# Nanobody design against a DUF2750 domain-containing protein

Target, a DUF2750 domain-containing protein from Cytophagales (possibly one domain of it): MKAKKGSLNPSTVQEIPLALSKENVKWLLKDIINGQSKYTHFDFAEWCYRQMAPIIQQDIELEDIGIESDVWEVICDVDAQWELFLVNTLPHQELIRADFSQVRLPLDWFSSWYKKLEK

Starting nanobody, numbered sequentially: DVQLVESGGGLVQPGGSLRLSCAASGRTFSIKIMGWFRQAPGKEREFIGAIAWGLDNAYYALSEKGRFTISRDNSKNTLYLQMNSLRPEDTAVYYCAAKYFGLSNDENYFDYWGQGTLVTVSS

This is the structural model for those sequences.
């Protein structure tokens, strides 16, 4: 269903103009944890997806892309947990509407992801 | 790409328990989500639940119906389904399925499927 990915409702997803790096992922997570982020949880989850999808679609080895393994694991987990949260907490009809800007993950998940990047 | 092999099915009495296993091999790096489905004779395939393939916290597993628990062991690339308090209506072929990152745009489709394992609940 095209409405779940790629956001067919442009007013609900804001682009995050940051490159993938450990520092940027940590900053985004901290901003969310502290309640200071101008981005929704949906914006962040979509950003994680957009960082990883081209790499997977091109069948590139992790060693060749230069991304630290802990960073890769975190953005992949954000994408996976976001999808699981949606399908397990929203009625099917809400999933079709593709407007997830008000969906919020538990904040302790962001703290756990941040902690994985501190080492 | 990915091969999924279910095991642990068999005959069990009502009220009994059974644990199914699904061993994943091949290009497991790309797995985003693994899940369990079942299909009783003459019925459509039914989603049971899924778990993320990510952080060491296996506690992201989501259980359906209160009697079934999904878990994983990343060191063995194995997904589990613990089924308790089994009833005759749980009789079905149980399938393990995997969804890759970035490939599927259909929330109901998984990219790879095992061949299934039969669970029969009968006295």
């Amino acid at each position: 269903m095209k409405a779940k990915k790629g956001s067919l409702n442009p007013s609900t997803v804001q682009e995050i103009p940051l490159a993938l790096s450990k520092e940027n992922v940590k900053w985004l997570l901290k901003d969310i944890i502290n309640g200071q982020s101008k981005y929704t949880h949906f914006d962040f989850a979509e950003w994680c997806y957009r960082q990883m999808a081209p790499i997977i679609q091109q069948d590139i080895e992790l060693e060749d892309i230069g991304i630290e393994s802990d960073v890769w694991e975190v953005i992949c987990d954000v994408d996976a947990q976001w999808e699981l949260f949606l399908v397990n907490t929203l009625p099917h009809q809400e999933l079709i509407r593709a407007d997830f800007s008000q969906v919020r993950l538990p904040l302790d998940w962001f703290s756990s992801w941040y902690k994985k990047l501190e080492k | 790409d990915v091969q999924l092999v279910e095991s642990g099915g068999g005959l069990v009495q009502p009220g009994g328990s059974l644990r199914l296993s699904c061993a994943a091999s091949g290009r497991t790096f790309s797995i985003k989500i693994m899940g369990w489905f079942r299909q009783a004779p003459g019925k459509e395939r039914e989603f049971i639940g899924a778990i993320a393939w990510g952080l060491d916290n296996a506690y992201y597993a989501l259980s359906e119906k209160g009697r079934f628990t999904i878990s994983r062991d990343n060191s063995k690339n194995t997904l589990y389904l613990q089924m308790n308090s089994l009833r005759p209506e749980d009789t079905a072929v149980y399938y393990c399925a995997a969804k890759y990152f970035g490939l599927s745009n259909d929330e109901n489709y998984f990219d790879y499927w095992g061949q299934g394992t039969l669970v029969t609940v009968s006295s």

All structures and outcomes here are computed rather than measured, so each gain or loss is a prediction.

## Phe29Met/Ile33Val/Ala50Met/Gly54Ala

Phe29Met/Ile33Val/Ala50Met/Gly54Ala ranks far lower than the starting design, which remains the incumbent. Before the swaps, CDR1's Phe29 rests on target Trp72 and its Ile33 on target Glu83 and Leu84, while CDR2's Ala50 and Gly54 only graze the surface. The variant cannot be placed reliably, so its contacts offer no explanation.

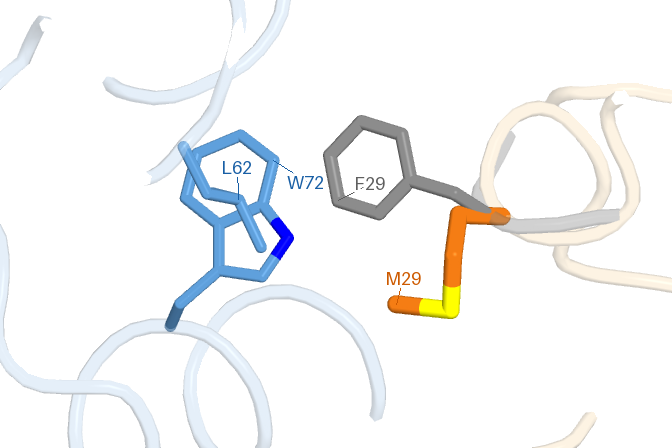
Phe29Met overlaid on the earlier pose, with the old side chain gray, the new one orange, and target Leu62 and Trp72 blue. Dashes in these pictures mark polar contacts in a single prediction; the description keeps to bonds found in a majority of the models.

## Ser30Ile/Tyr100Lys

Ser30Ile/Tyr100Lys brings a large predicted gain and becomes the incumbent. CDR1's Ser30 only brushes target Ile56, and CDR3's Tyr100 has no stable partner, whereas both replacements pack against that isoleucine. Covering it with a branched hydrocarbon and lysine's aliphatic stem plausibly helps, though neither swap is tested alone.

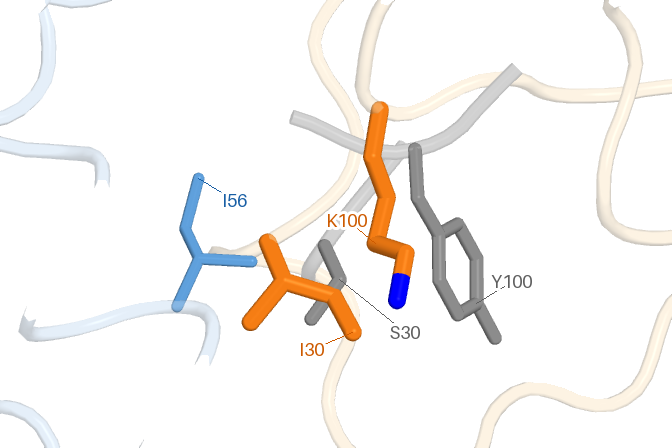
Ser30Ile/Tyr100Lys beside target Ile56.

## Ala52Gly/Phe101Leu

Ala52Gly/Phe101Leu scores below the incumbent and is dropped. In CDR3, Leu101 keeps the ring's contacts with target Tyr49 and Ile56 but trades Ala53 for Met52 and Asp79. CDR2 position 52 makes little contact either way, yet nearby binder Leu55 loses its backbone hydrogen bond to target Gln81. Glycine may loosen that loop.

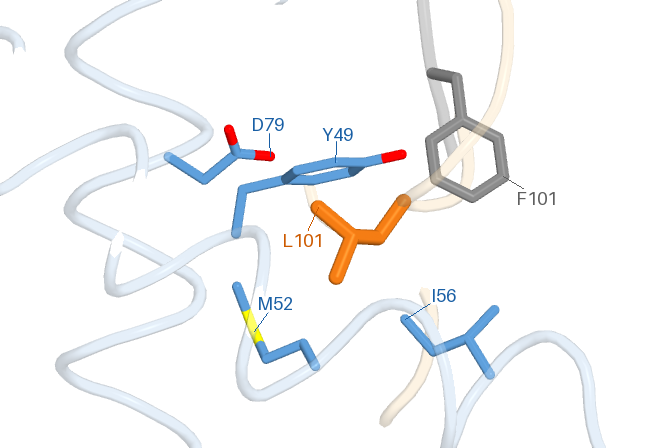
Phe101Leu with target Tyr49, Met52, Ile56 and Asp79, the old binder overlaid on the new pose.

## Lys32Ile/Gly54Tyr

A large predicted loss follows Lys32Ile/Gly54Tyr. CDR1's Lys32 forms salt bridges with target Asp79 and Glu83, which isoleucine cannot replace. In CDR2, Tyr54 reaches target Glu73 and Cys76 but gives up glycine's backbone hydrogen bond to target Asp77, and binder Leu55 and Asn57 leave target Trp109. Either lost charge pairing or a displaced loop could be responsible.

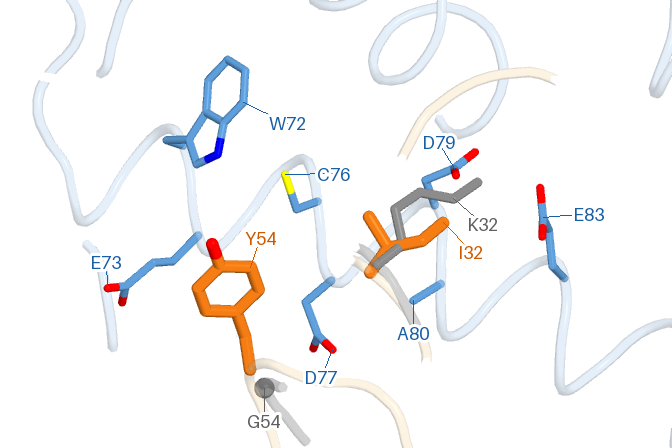
Lys32Ile/Gly54Tyr with target Glu73, Cys76, Asp77, Asp79 and Glu83.

## Trp53Gln/Phe110Ile

Trp53Gln/Phe110Ile ranks about level with the incumbent and is not kept. CDR2 position 53 skims target Asp77 with either side chain, and CDR3 position 110 loses only a glancing contact with target Lys2. Neither aromatic ring appears to carry much of the interface.

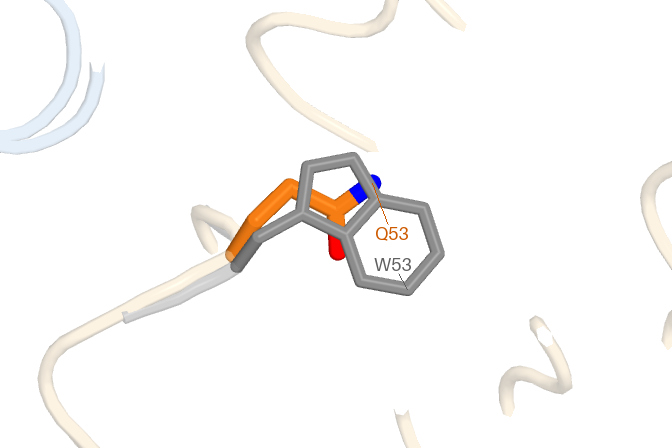
Trp53Gln, with no target residue near enough to draw.

## Tyr109Trp/Phe110Glu

With Tyr109Trp/Phe110Glu in CDR3, the design ranks lower. Binder Tyr109 lies against target Lys2 and makes a backbone hydrogen bond to it, while neither new residue finds a lasting partner. That lost contact may matter, but so may the larger ring or the added negative charge.

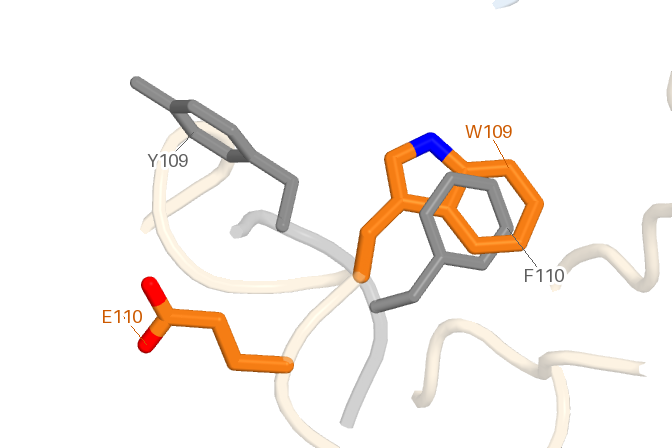
Tyr109Trp/Phe110Glu, the old binder overlaid on the new pose, with no target residue in drawing range.

## Leu103Phe/Ser104Gly/Asn105Leu/Tyr109Asp

The CDR3 set Leu103Phe/Ser104Gly/Asn105Leu/Tyr109Asp scores far above the incumbent and replaces it. Phe103 keeps leucine's contacts with target Glu83 and Leu86, leaves Val87 and Phe100, and adds Ala3. Binder Gly104 gains a backbone hydrogen bond to target Glu83, and binder Leu105 exchanges a hydrogen bond to target Asn88 for nonpolar packing on Val87. CDR2's Ala58 now bonds to Asn88 through the backbone.

A closer fit along this target helix is a likely reason, though no single swap can claim it. Binder Asp109 loses target Lys2, so that contact appears dispensable here.

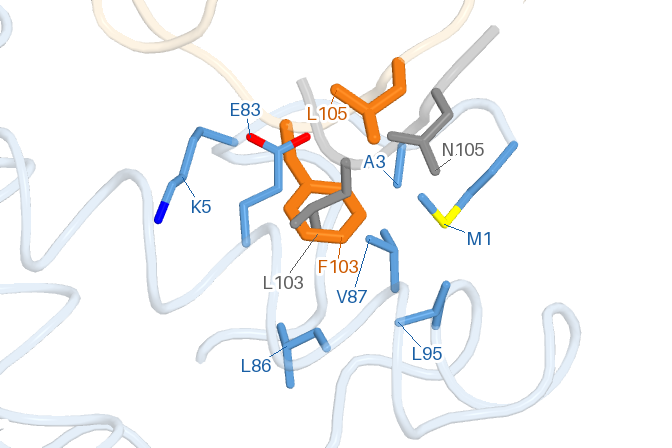
Leu103Phe/Asn105Leu with target Ala3, Glu83, Leu86 and Val87.

## Gly54His/Lys100Gln

Gly54His/Lys100Gln gives a predicted loss. CDR3's Gln100 still lies against target Ile56. In CDR2, histidine behaves like the earlier tyrosine, reaching target Glu73 and Cys76 while losing the backbone bond to Asp77. Binder Leu55 also loses its bonds to target Asp77 and Gln81, suggesting that bulk at position 54 unseats the loop.

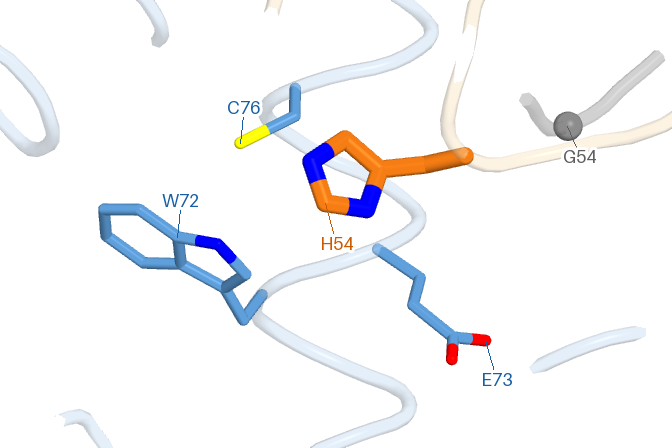
Gly54His with target Trp72, Glu73 and Cys76, the old binder overlaid on the new pose.

## Ile33Val/Phe103Leu

Ile33Val/Phe103Leu scores far below the incumbent. CDR1's Ile33 spans target Ala80, Glu83 and Leu84, but the shorter valine reaches only Leu84. In CDR3, Leu103 trades target Ala3 for Val87, and binder Lys99 loses its salt bridge to target Glu83. Thinner packing around that glutamate may explain the drop, with either swap contributing.

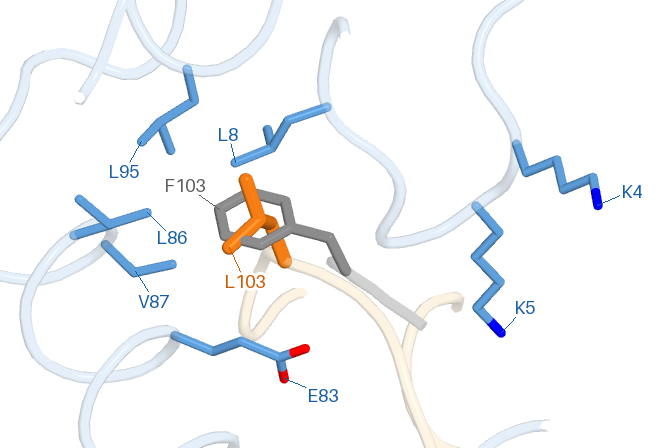
Phe103Leu with target Lys5, Glu83, Leu86 and Val87.

## Ile30Val/Asp106Ser

Ile30Val/Asp106Ser leaves the ranking essentially unchanged, and the incumbent stays. CDR1's Val30 has a lighter hold on target Ile56, and CDR3 position 106 sheds only faint contacts with target Met1 and Lys2. A new salt bridge from binder Arg27 to target Asp59 may offset the reduced packing.

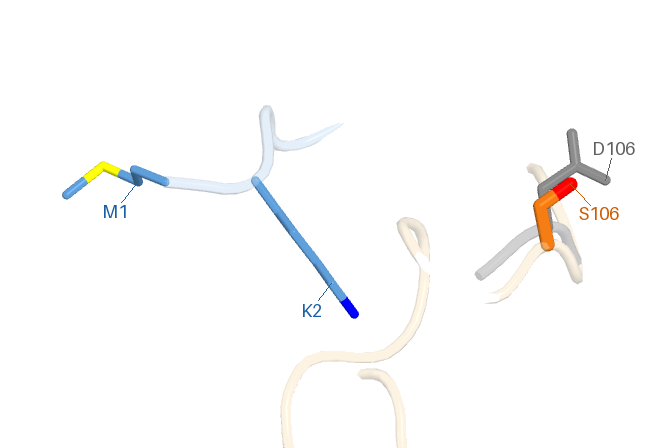
Asp106Ser with target Met1 and Lys2.

## Leu55Ile/Tyr59Thr/Gly102Asp/Leu105Ile

Leu55Ile/Tyr59Thr/Gly102Asp/Leu105Ile ranks lower. Both isoleucines preserve the leucines' contacts. In CDR2, Thr59 hydrogen-bonds to target Asn88 but lacks tyrosine's reach to Val87, and binder Ala58 loses its backbone bond. CDR3's Asp102 brings a carboxylate near target Glu83, so both lost packing and charge repulsion are plausible causes.

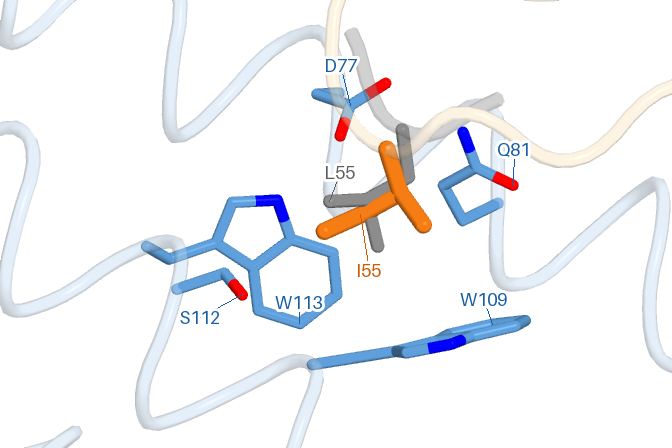
Leu55Ile with target Asp77, Gln81, Trp109 and Trp113.

## Met34Ser/Phe101Leu

Met34Ser/Phe101Leu yields a predicted gain, and both swaps carry forward. CDR3's Leu101 holds target Ile56 and Gln57 and shifts from Tyr49 to Ala53, while binder Arg27 gains a salt bridge to target Asp59. CDR1 position 34 makes no persistent contact before or after, so any effect is probably indirect. Because Phe101Leu ranks lower alongside Ala52Gly in an earlier background, leucine alone cannot be credited.

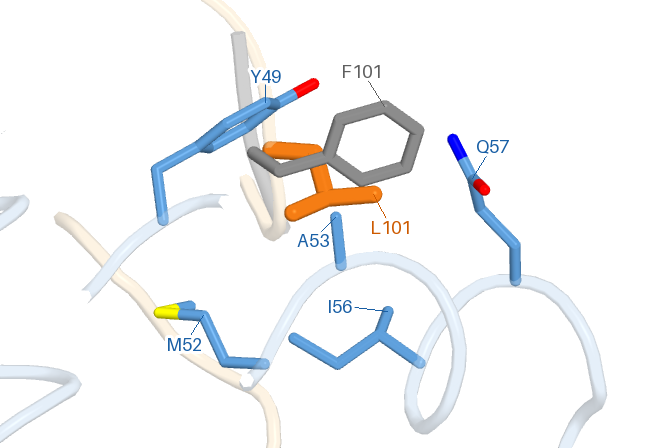
Phe101Leu with target Tyr49, Ala53, Ile56 and Gln57.

## Trp53Arg/Ala58Pro/Lys100Thr/Asp106Glu

Trp53Arg/Ala58Pro/Lys100Thr/Asp106Glu roughly ties with the incumbent, which stays. In CDR2, Arg53 adds a salt bridge to target Glu73, while Pro58 loses the backbone bond to target Asn88. In CDR3, Thr100 only grazes target Ile56, and position 106 remains unengaged. These changes may cancel or may each count for little.

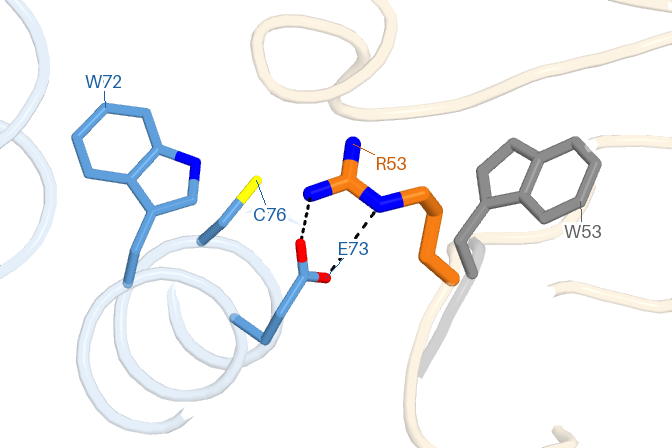
Trp53Arg with target Trp72, Glu73 and Cys76.

## Ile33Leu/Tyr59Gly/Gly102Lys/Gly104Ile

For Ile33Leu/Tyr59Gly/Gly102Lys/Gly104Ile, the predicted loss is large. CDR1's Leu33, like valine, retains only target Leu84, and CDR2's Gly59 gives up the ring's packing on target Val87 and Asn88. In CDR3, Ile104 loses the backbone bond to target Glu83. Binder Lys102 gains target Tyr49 and a salt bridge to Asp79, apparently too little to offset losses across all three loops.

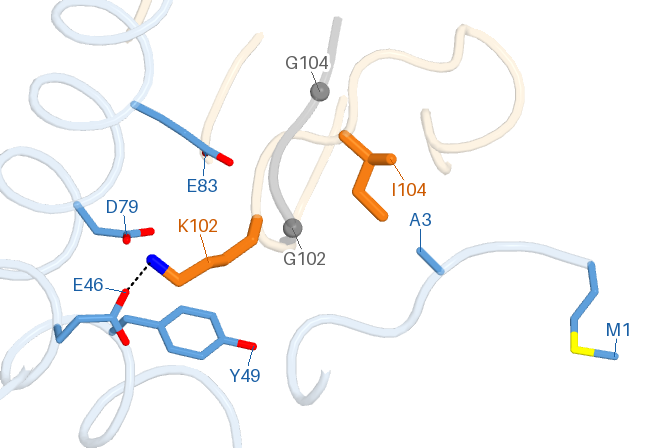
Gly102Lys/Gly104Ile with target Ala3, Tyr49, Asp79 and Glu83.

## Arg27Trp/Phe29Tyr

Arg27Trp/Phe29Tyr in CDR1 scores on a par with the incumbent and is not adopted. Trp27 replaces arginine's salt bridges to target Asp59 and Glu61 with packing on the same residues. Binder Tyr29 stays on target Leu62 and Trp72 and adds a hydrogen bond to the Leu62 backbone. This patch seems to accept either combination.

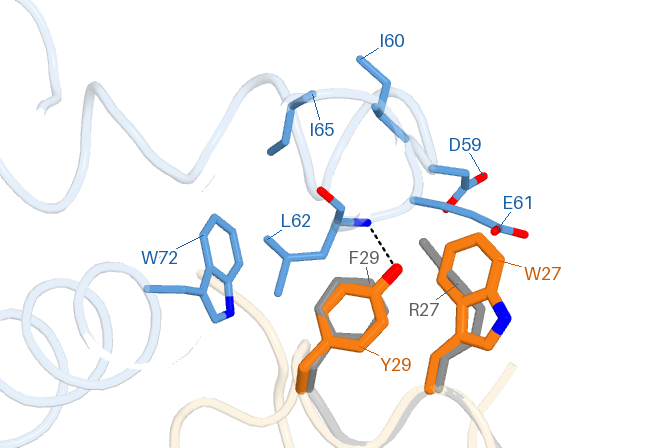
Arg27Trp/Phe29Tyr with target Asp59, Glu61, Leu62 and Trp72.

## Ala58Pro/Lys100Thr

Ala58Pro/Lys100Thr produces no clear change, so the incumbent stands. Again CDR2 loses its backbone bond to target Asn88, and CDR3 loosens its contact with target Ile56. The pair is tolerated without binder Arg53, which suggests that its salt bridge was not masking a penalty.

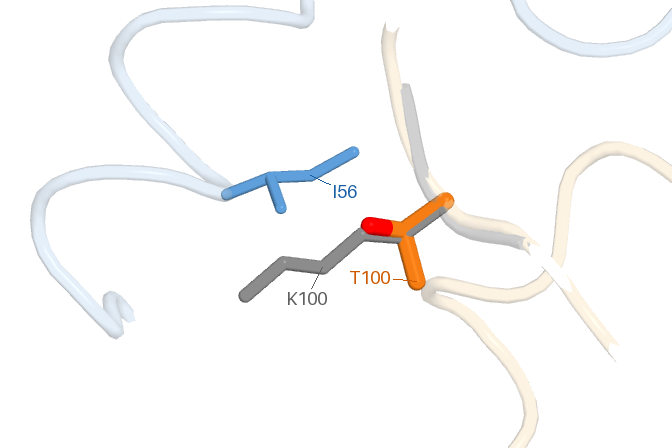
Lys100Thr beside target Ile56.

## Ser30Ile/Met34Ser/Tyr100Lys/Phe101Leu/Leu103Phe/Ser104Gly/Asn105Leu/Tyr109Asp

The best design carries these swaps, ranks far higher than the start and has a confidently predicted interface.

Its sequence: DVQLVESGGGLVQPGGSLRLSCAASGRTFIIKISGWFRQAPGKEREFIGAIAWGLDNAYYALSEKGRFTISRDNSKNTLYLQMNSLRPEDTAVYYCAAKKLGFGLDENDFDYWGQGTLVTVSS

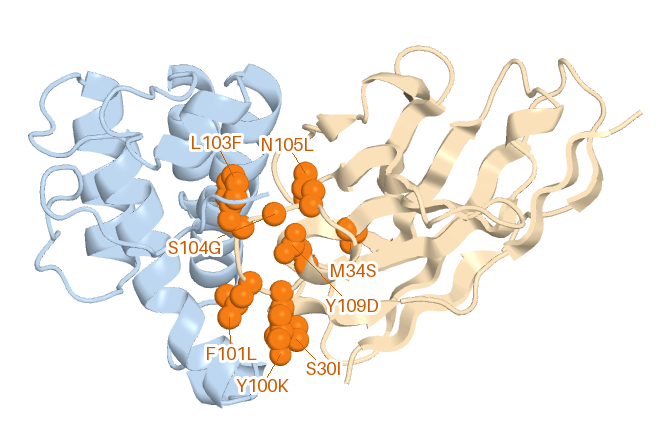
The final complex, with the target pale blue, the binder pale orange and side chains that differ from the start as orange spheres.

## What the target wants from a binder

The predictions favor a binder that combines charge pairing with close packing along the target helix from Asp77 to Asn88. Binder Lys32 pairs with target Asp79 and Glu83, and binder Lys99 with Glu83. Around them, the favored binder residues are isoleucine at 33, aromatic rings at 59 and 103, and glycine at 104 for its backbone bond. In CDR2, Gly54 and an aliphatic residue at 55 support backbone bonds to target Asp77 and Gln81 and packing on Trp109 and Trp113.

The predictions also favor covering target Ile56 with hydrocarbon from binder positions 30, 100 and 101, and keeping a ring at binder position 29 against target Trp72. Binder positions 27, 53, 58 and 106 appear more tolerant.

The binder swaps to avoid, according to the predictions, are those that enlarge Gly54, reshape Ile33, remove Lys32's charge or Tyr59's ring, or put charge at 102 or bulk at 104. Each is tested only alongside other swaps, so the recurring predicted losses at positions 33 and 54 are the firmest warnings.